# A minibinder for a DUF3805 domain-containing protein from Bacillota

Target sequence: MKTYKLPCDWQISIPDNWQGEYDKDDGQCVFYPDNSDLTIRITPFHAERDGVPAPIEVMENAYIRTIPMSAKLRDAHLLNPDGFTVRMYEGTLLEEGKRVYVIYIGYYSAGELLSINVYGTNKTECEQALNIIKTVKMRCFENEKGDRGETI

Starting binder: KKKVKKKEINWEDFQYIGADGKYKDMPIDEILAELNYLLKVYEKLAKEDPEEKEDYEKHVKFIKAMIKAVENLPKYSKWTLYQYYWEDDDDN

Predicted structure:
């Protein structure tokens, strides 16, 4: 497992045999294994007005509008980053005639939202990727500025 | 070397991140009409199909939350939404 620093105060631990990339065009951290189409994409957001963090319901509103209408809610009790609400949805996409399974995960609190998407054509691999998502955490206790860990 | 930057995001553009944009550029009232139609469809399916009832109810719960989110957009759009991103010093 190798720990990566995300933009903002978040971090994630990724298996050593996985690749990590930063997609500058979409502003996303991208992680994937060498021999599968399984992909994790992570995007951090912030909302405020006049320096005041937006209420949590604003972040919830923002998150839910990113989820396709065909998705369904699923239980997220195994994902529990301290101090954040977690919501999880799942669905399928059709890409070039292939069914792609997608798990949508949102961590949010006042002013902050971390959006995580897991994509893959193998549903079991997508489900197993939740073990990686469990490693997501805030760094505020162990790092004054969130500078600990590797930057992709 | 890498810097964290914030980029303001238009609230309308924040719809459908992760979707292919089937509803991209659709007026709010048309989005709400489609959501209310889907709500009725899933509610009917949950009533008529006991084996899949719990699955359809998960869809119903999501559609209700989405309707609320879309209806509340004017109330919440006064907040400024940003995306955090890495920017190299070289700006590749």

Every structure and binding outcome described here was computed rather than measured.

## The second strand

Trial 1 changed the binder's threonine 80 to serine, tyrosine 82 to phenylalanine and glutamine 83 to leucine. Thr80 and Tyr82 paired with the target's backbone at Glu48 and His46, while Gln83 hydrogen-bonded to its Asp26 and Gly27 backbone. The mutations were predicted to destabilize the complex greatly. No reliable pose emerged; lost polar groups may have contributed.

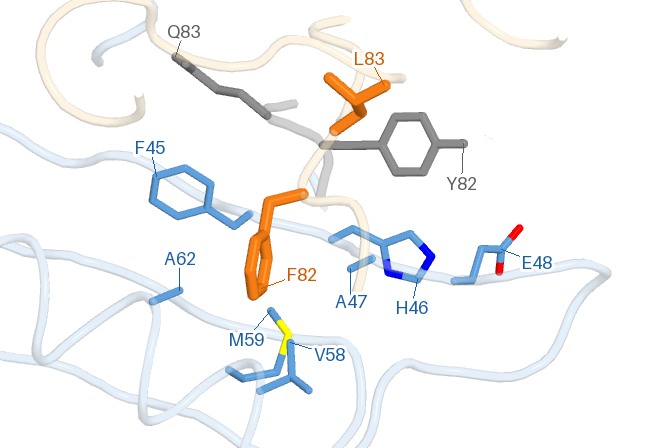
Glutamine 83 to leucine and tyrosine 82 to phenylalanine near target Phe45, His46 and Glu48, with old side chains gray, new ones orange and target residues blue. Throughout, dashed lines are the polar contacts of just the one model drawn; a bond that most other predictions lack is treated as absent in the text.

Trial 2 changed threonine 80 to proline and tyrosine 84 to phenylalanine. Thr80 paired with target Glu48, and Tyr84 with Pro44, also hydrogen-bonding to His46. Binding became far less likely, by the model, and the pose uncertain. Proline lacks a backbone NH and phenylalanine a hydroxyl, so either could have cost a bond.

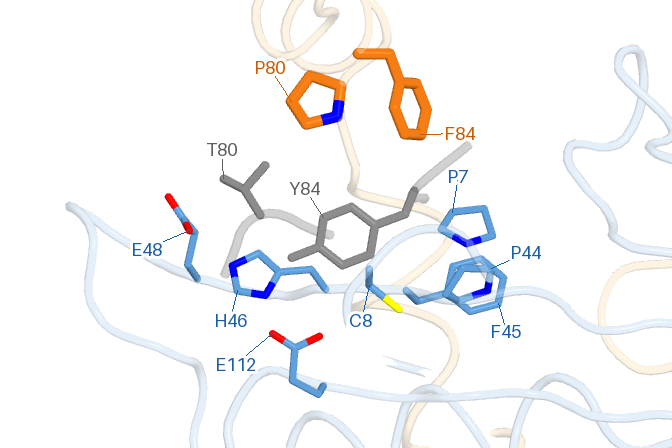
Tyrosine 84 to phenylalanine and threonine 80 to proline, overlaid on the earlier pose near target Pro44, His46 and Glu48.

## The second helix and the loops

Trial 3 changed alanine 19 to asparagine, leucine 73 to methionine and tryptophan 79 to tyrosine. Ala19 had no steady contact, Leu73 grazed target Asn61 and Arg65, and Trp79 lay against Glu48, Arg49, Ala54, Pro55 and Val58. The set was expected to enhance affinity and became the working design. Tyr79 kept those partners, Asn19 brushed Thr66, and flexible Met73 settled against Arg65, a plausible but unisolated source of the gain.

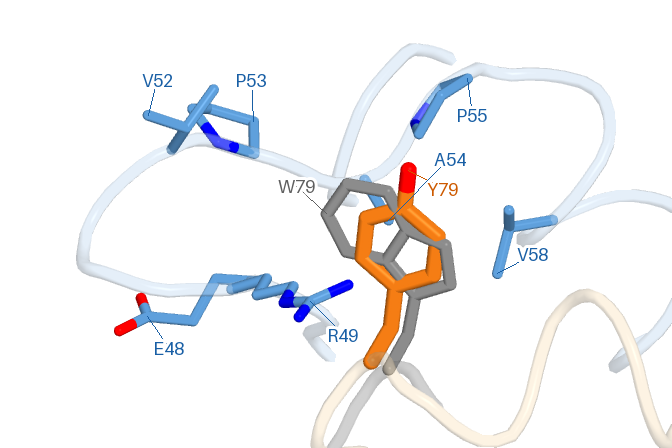
Tryptophan 79 to tyrosine beside target Arg49, Pro55 and Val58.

Trial 4 changed tyrosine 76 to glycine, removing a ring that rested on target Glu57, Val58 and Asn61. Predicted affinity fell sharply. Glycine made no steady contact, probably leaving that surface uncovered and loosening the binder's helix.

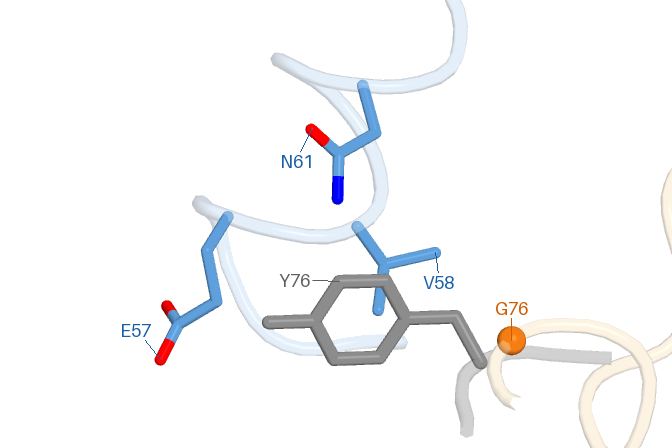
Tyrosine 76 to glycine opposite target Glu57, Val58 and Asn61.

Trial 5 changed isoleucine 17 to valine, aspartate 20 to leucine and lysine 78 to leucine. Ile17 skimmed target Phe45 and Thr66, Asp20 had no steady partner, and Lys78 lay against the like-charged Arg49. The model made binding much less likely, with no dependable pose. Those contacts hardly explain the loss, which came despite removing a possible repulsion.

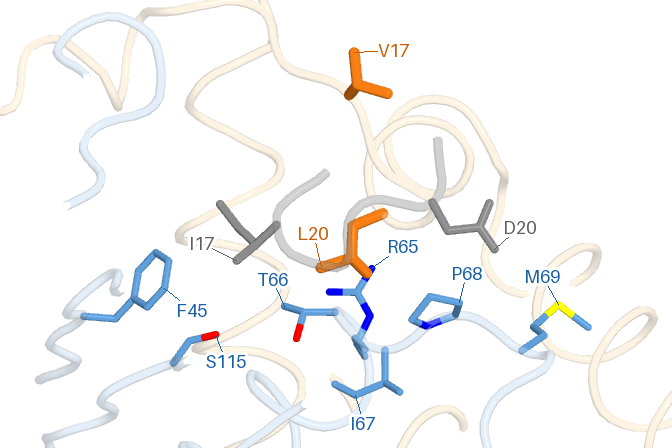
Isoleucine 17 to valine and aspartate 20 to leucine, overlaid on the earlier pose near target Thr66 and Met69.

## The tail and the contacts around Phe45 and Arg65

Trial 6 changed the binder's aspartate 89 to glutamate, at a position without steady target contact. Predicted affinity was essentially unchanged, and the working design stayed. Glutamate kept the charge and likewise found no partner.

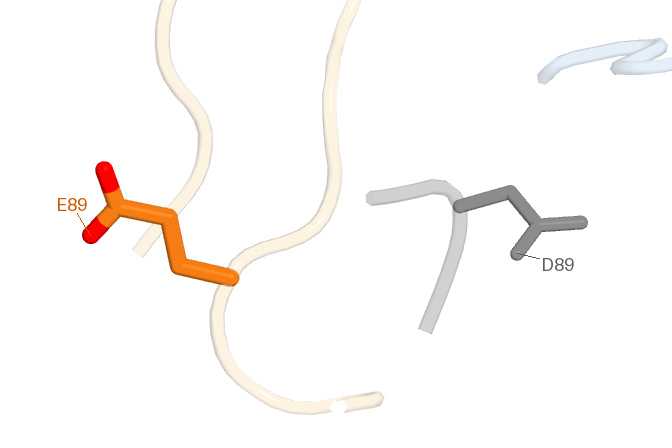
Aspartate 89 to glutamate, with no target residue near enough to draw.

Trial 7 changed phenylalanine 14 to isoleucine and glutamine 83 to glutamate. Phe14 touched target Phe45, Ala62 and Thr66, while Gln83 bonded to the Asp26 and Gly27 backbone. A large destabilization was predicted. Ile14 lost Thr66, Glu83 lost the hydrogen bonds, and the binder's Lys6 lost its salt bridge to Glu48. Glutamate cannot donate to backbone carbonyls as glutamine can, which may explain part of the drop.

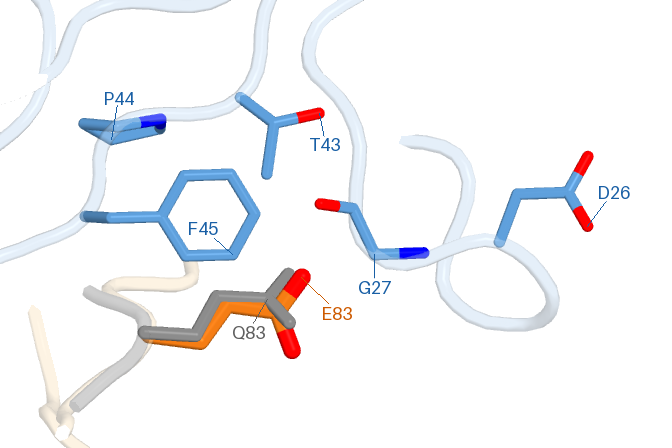
Glutamine 83 to glutamate beside target Asp26, Gly27 and Phe45.

Trial 8 changed phenylalanine 14 to leucine and tyrosine 76 to aspartate. The old rings sat respectively on target Phe45, Ala62 and Thr66, and on Glu57, Val58 and Asn61. The pair was predicted to stabilize the complex and was carried forward. Leu14 retained Phe45 and Thr66. Asp76 still touched Val58, and added a hydrogen bond to Asn61 and a salt bridge to Arg65. Polar pairing apparently could replace ring packing, though the mutations shared the credit.

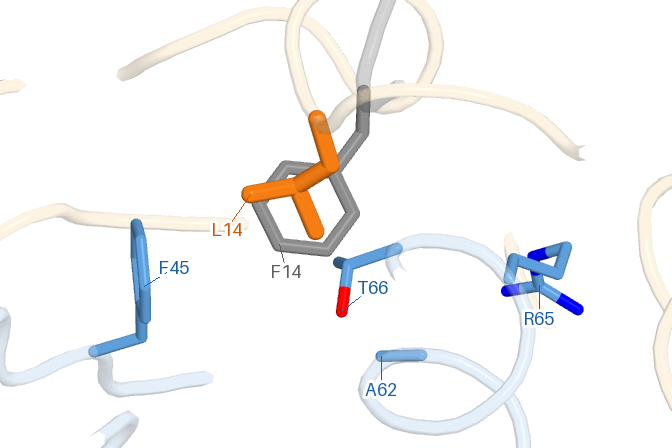
Phenylalanine 14 to leucine among target Phe45, Ala62, Arg65 and Thr66.

Trial 9 changed tyrosine 16 to arginine and alanine 69 to leucine. Tyr16 only grazed target Arg65; Ala69 touched Asn61 and Ile64, its backbone bonding to Arg65. Affinity was expected to fall steeply. Arg16 found no steady partner, and Leu69 touched Arg65 but lost the bond. Crowding by leucine, or added positive charge near Arg65, could have been responsible.

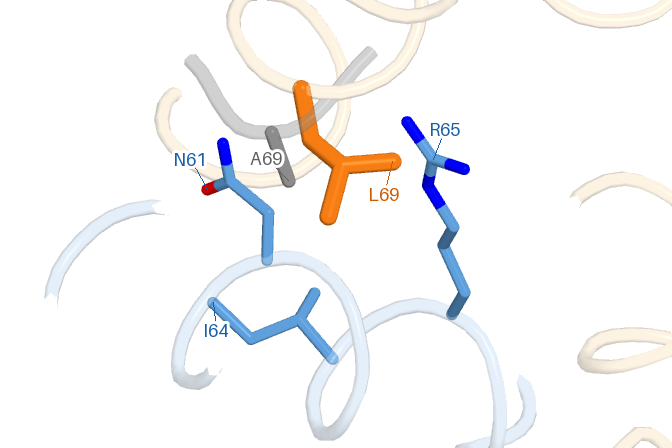
Alanine 69 to leucine against target Asn61, Ile64 and Arg65.

Trial 10 changed glutamine 15 to phenylalanine, where the old side chain scarcely reached target Arg65. By the model, binding became more likely, and this became the working design. Phe15 lay against Arg65, and the binder's Tyr16 gained contact with Ile67. An aromatic face suits arginine's long chain and flat, charged tip, which probably accounted for the improvement.

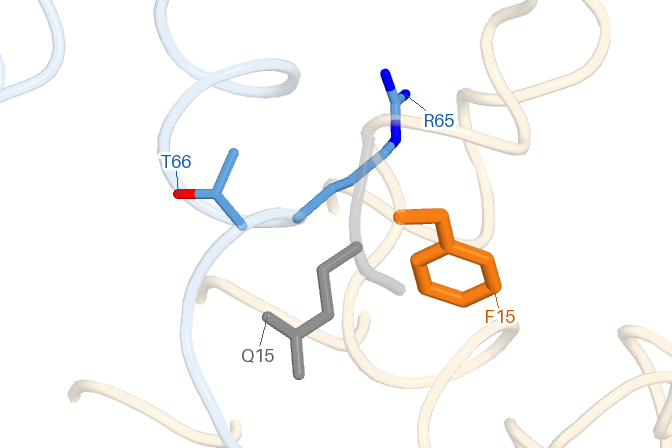
Glutamine 15 to phenylalanine next to target Arg65 and Thr66.

## Along the second helix and its neighbors

Trial 11 changed histidine 59 to glutamine, tyrosine 79 to tryptophan and glutamine 83 to tyrosine. His59 bonded to the target's Ser70 and Ala71 backbone, Tyr79 covered the patch around Pro55, and Gln83 bonded to Asp26 and Gly27. The complex was predicted to be far less stable, without a trustworthy pose. Tryptophan had been accommodated at the start, so suspicion fell more on the altered hydrogen-bonding residues.

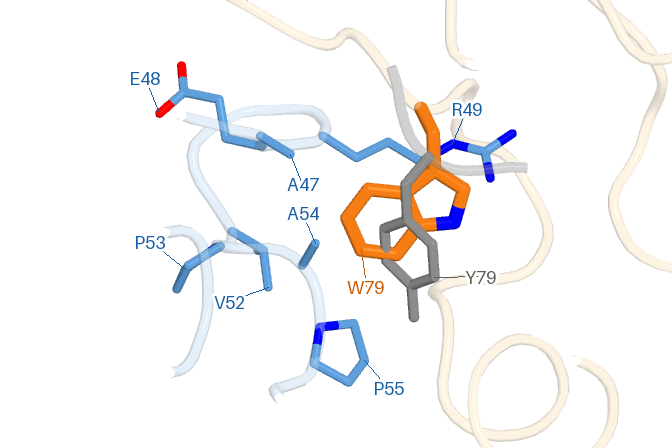
Tyrosine 79 to tryptophan near target Arg49, Ala54 and Pro55.

Trial 12 changed phenylalanine 62 to leucine and aspartate 76 to proline. Phe62 nestled between the target's Ile67–Lys72 loop and Tyr89, while Asp76 engaged Val58, Asn61 and Arg65. The pair was expected to reduce affinity greatly. Leu62 gained Ile64 but lost Pro68 and Lys72, and Pro76 made no steady contact. Both poorer filling and the missing salt bridge were plausible causes.

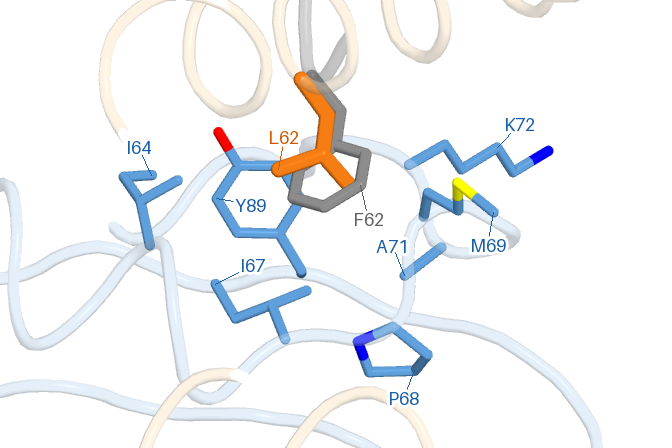
Phenylalanine 62 to leucine among target Ile67, Pro68, Met69 and Tyr89.

Trial 13 changed leucine 14 to tyrosine and glutamine 83 to tyrosine. Both old residues touched target Phe45, with Leu14 also on Thr66 and Gln83 bonded to Asp26 and Gly27. Modelled binding became much less likely. The pose shifted, Tyr14 merely brushed Thr66, and Tyr83 kept only Phe45. The binder's Phe15 and Tyr16 also lost their hold on Arg65, suggesting that the new rings fitted poorly.

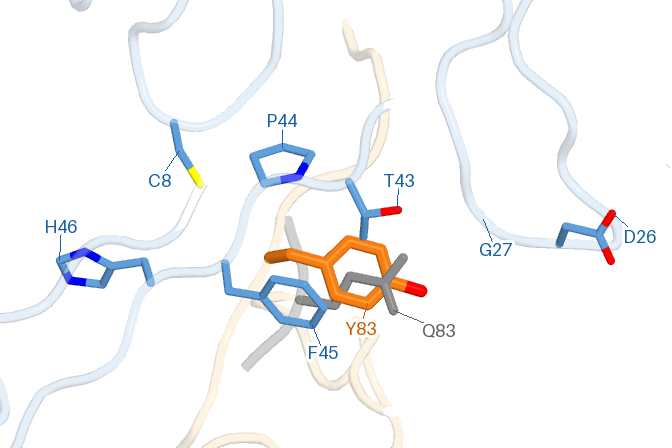
Glutamine 83 to tyrosine near target Asp26, Gly27 and Phe45.

Trial 14 changed aspartate 76 to threonine, replacing the residue that hydrogen-bonded to target Asn61 and formed a salt bridge with Arg65. This was expected to reduce affinity. Thr76 touched Val58 and Asn61 and hydrogen-bonded to Arg65, but a neutral hydroxyl presumably could not match the charge pair.

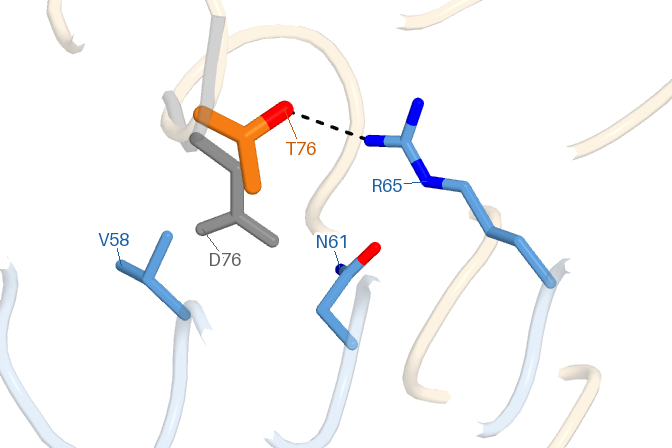
Aspartate 76 to threonine facing target Val58, Asn61 and Arg65.

Trial 15 changed isoleucine 9 to proline, isoleucine 17 to histidine and phenylalanine 62 to leucine. These had rested on target Phe45, Met69 and the Ile67–Lys72 loop, respectively. Predicted stability dropped severely, and no pose was convincing. Several hydrophobic contacts may have weakened at once.

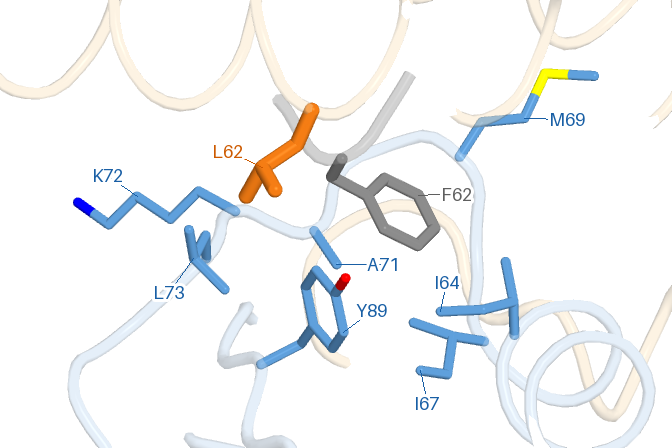
Phenylalanine 62 to leucine, overlaid on the earlier pose near target Ile67, Met69 and Tyr89.

## The aromatic residues of the second strand

Trial 16 changed tryptophan 86 to phenylalanine. The indole spanned target Lys5, Leu6, Pro7, Tyr22 and Thr151, and the residue's backbone bonded to Tyr22. The model judged binding far less likely and could not place the binder reliably. The smaller ring probably could not cover this broad patch.

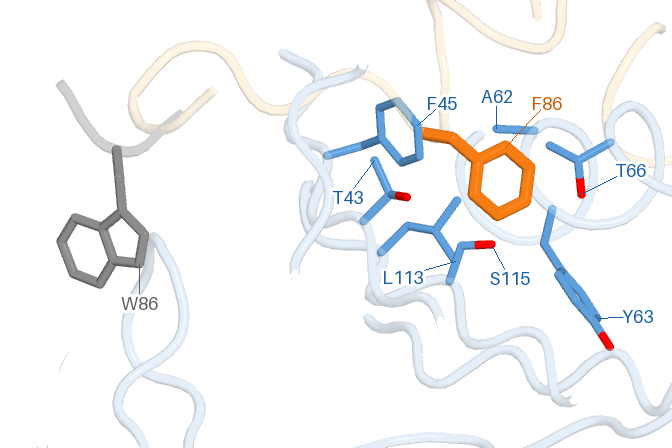
Tryptophan 86 to phenylalanine, overlaid on the earlier pose, with target Thr43, Phe45 and Tyr63 drawn.

Trial 17 changed tyrosine 85 to phenylalanine, where the old residue lay against target Gly27. This was predicted to destabilize the complex greatly, leaving the pose unresolved. The contacts did not explain such sensitivity to a missing hydroxyl.

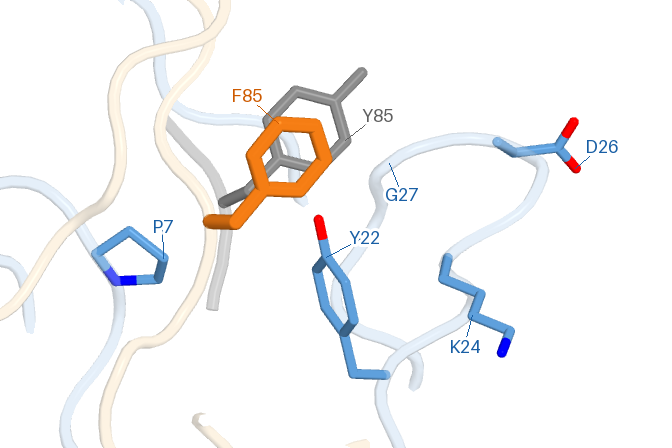
Tyrosine 85 to phenylalanine near target Tyr22, Asp26 and Gly27.

## The whole interface

The best design came from trial 10 and carried Leu14, Phe15, Asn19, Met73, Asp76 and Tyr79. It was predicted to bind far better than the starting binder, with a confidently modelled interface.

Final binder: KKKVKKKEINWEDLFYIGNDGKYKDMPIDEILAELNYLLKVYEKLAKEDPEEKEDYEKHVKFIKAMIKAVENMPKDSKYTLYQYYWEDDDDN

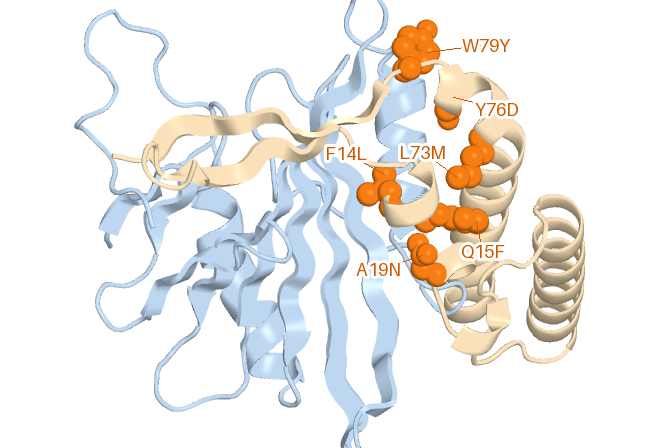
The final complex, with the target pale blue, the binder pale orange and mutated side chains as orange spheres.

The predictions favored a binder strand paired with the target's Pro44–Glu48 backbone, retaining Gln83 as a hydrogen-bond donor, the hydroxyl of Tyr85 and the large ring of Trp86. Around target Arg65, they favored an aromatic at binder position 15 and a carboxylate at 76. With less certainty, since these changed only in combinations, they favored leucine at 14, phenylalanine at 62, a small residue at 69, methionine at 73 and an aromatic at 79.

They argued against glycine at 76, smaller or less polar aromatics at the strand's end, and combinations that introduced proline at contact positions or replaced Gln83.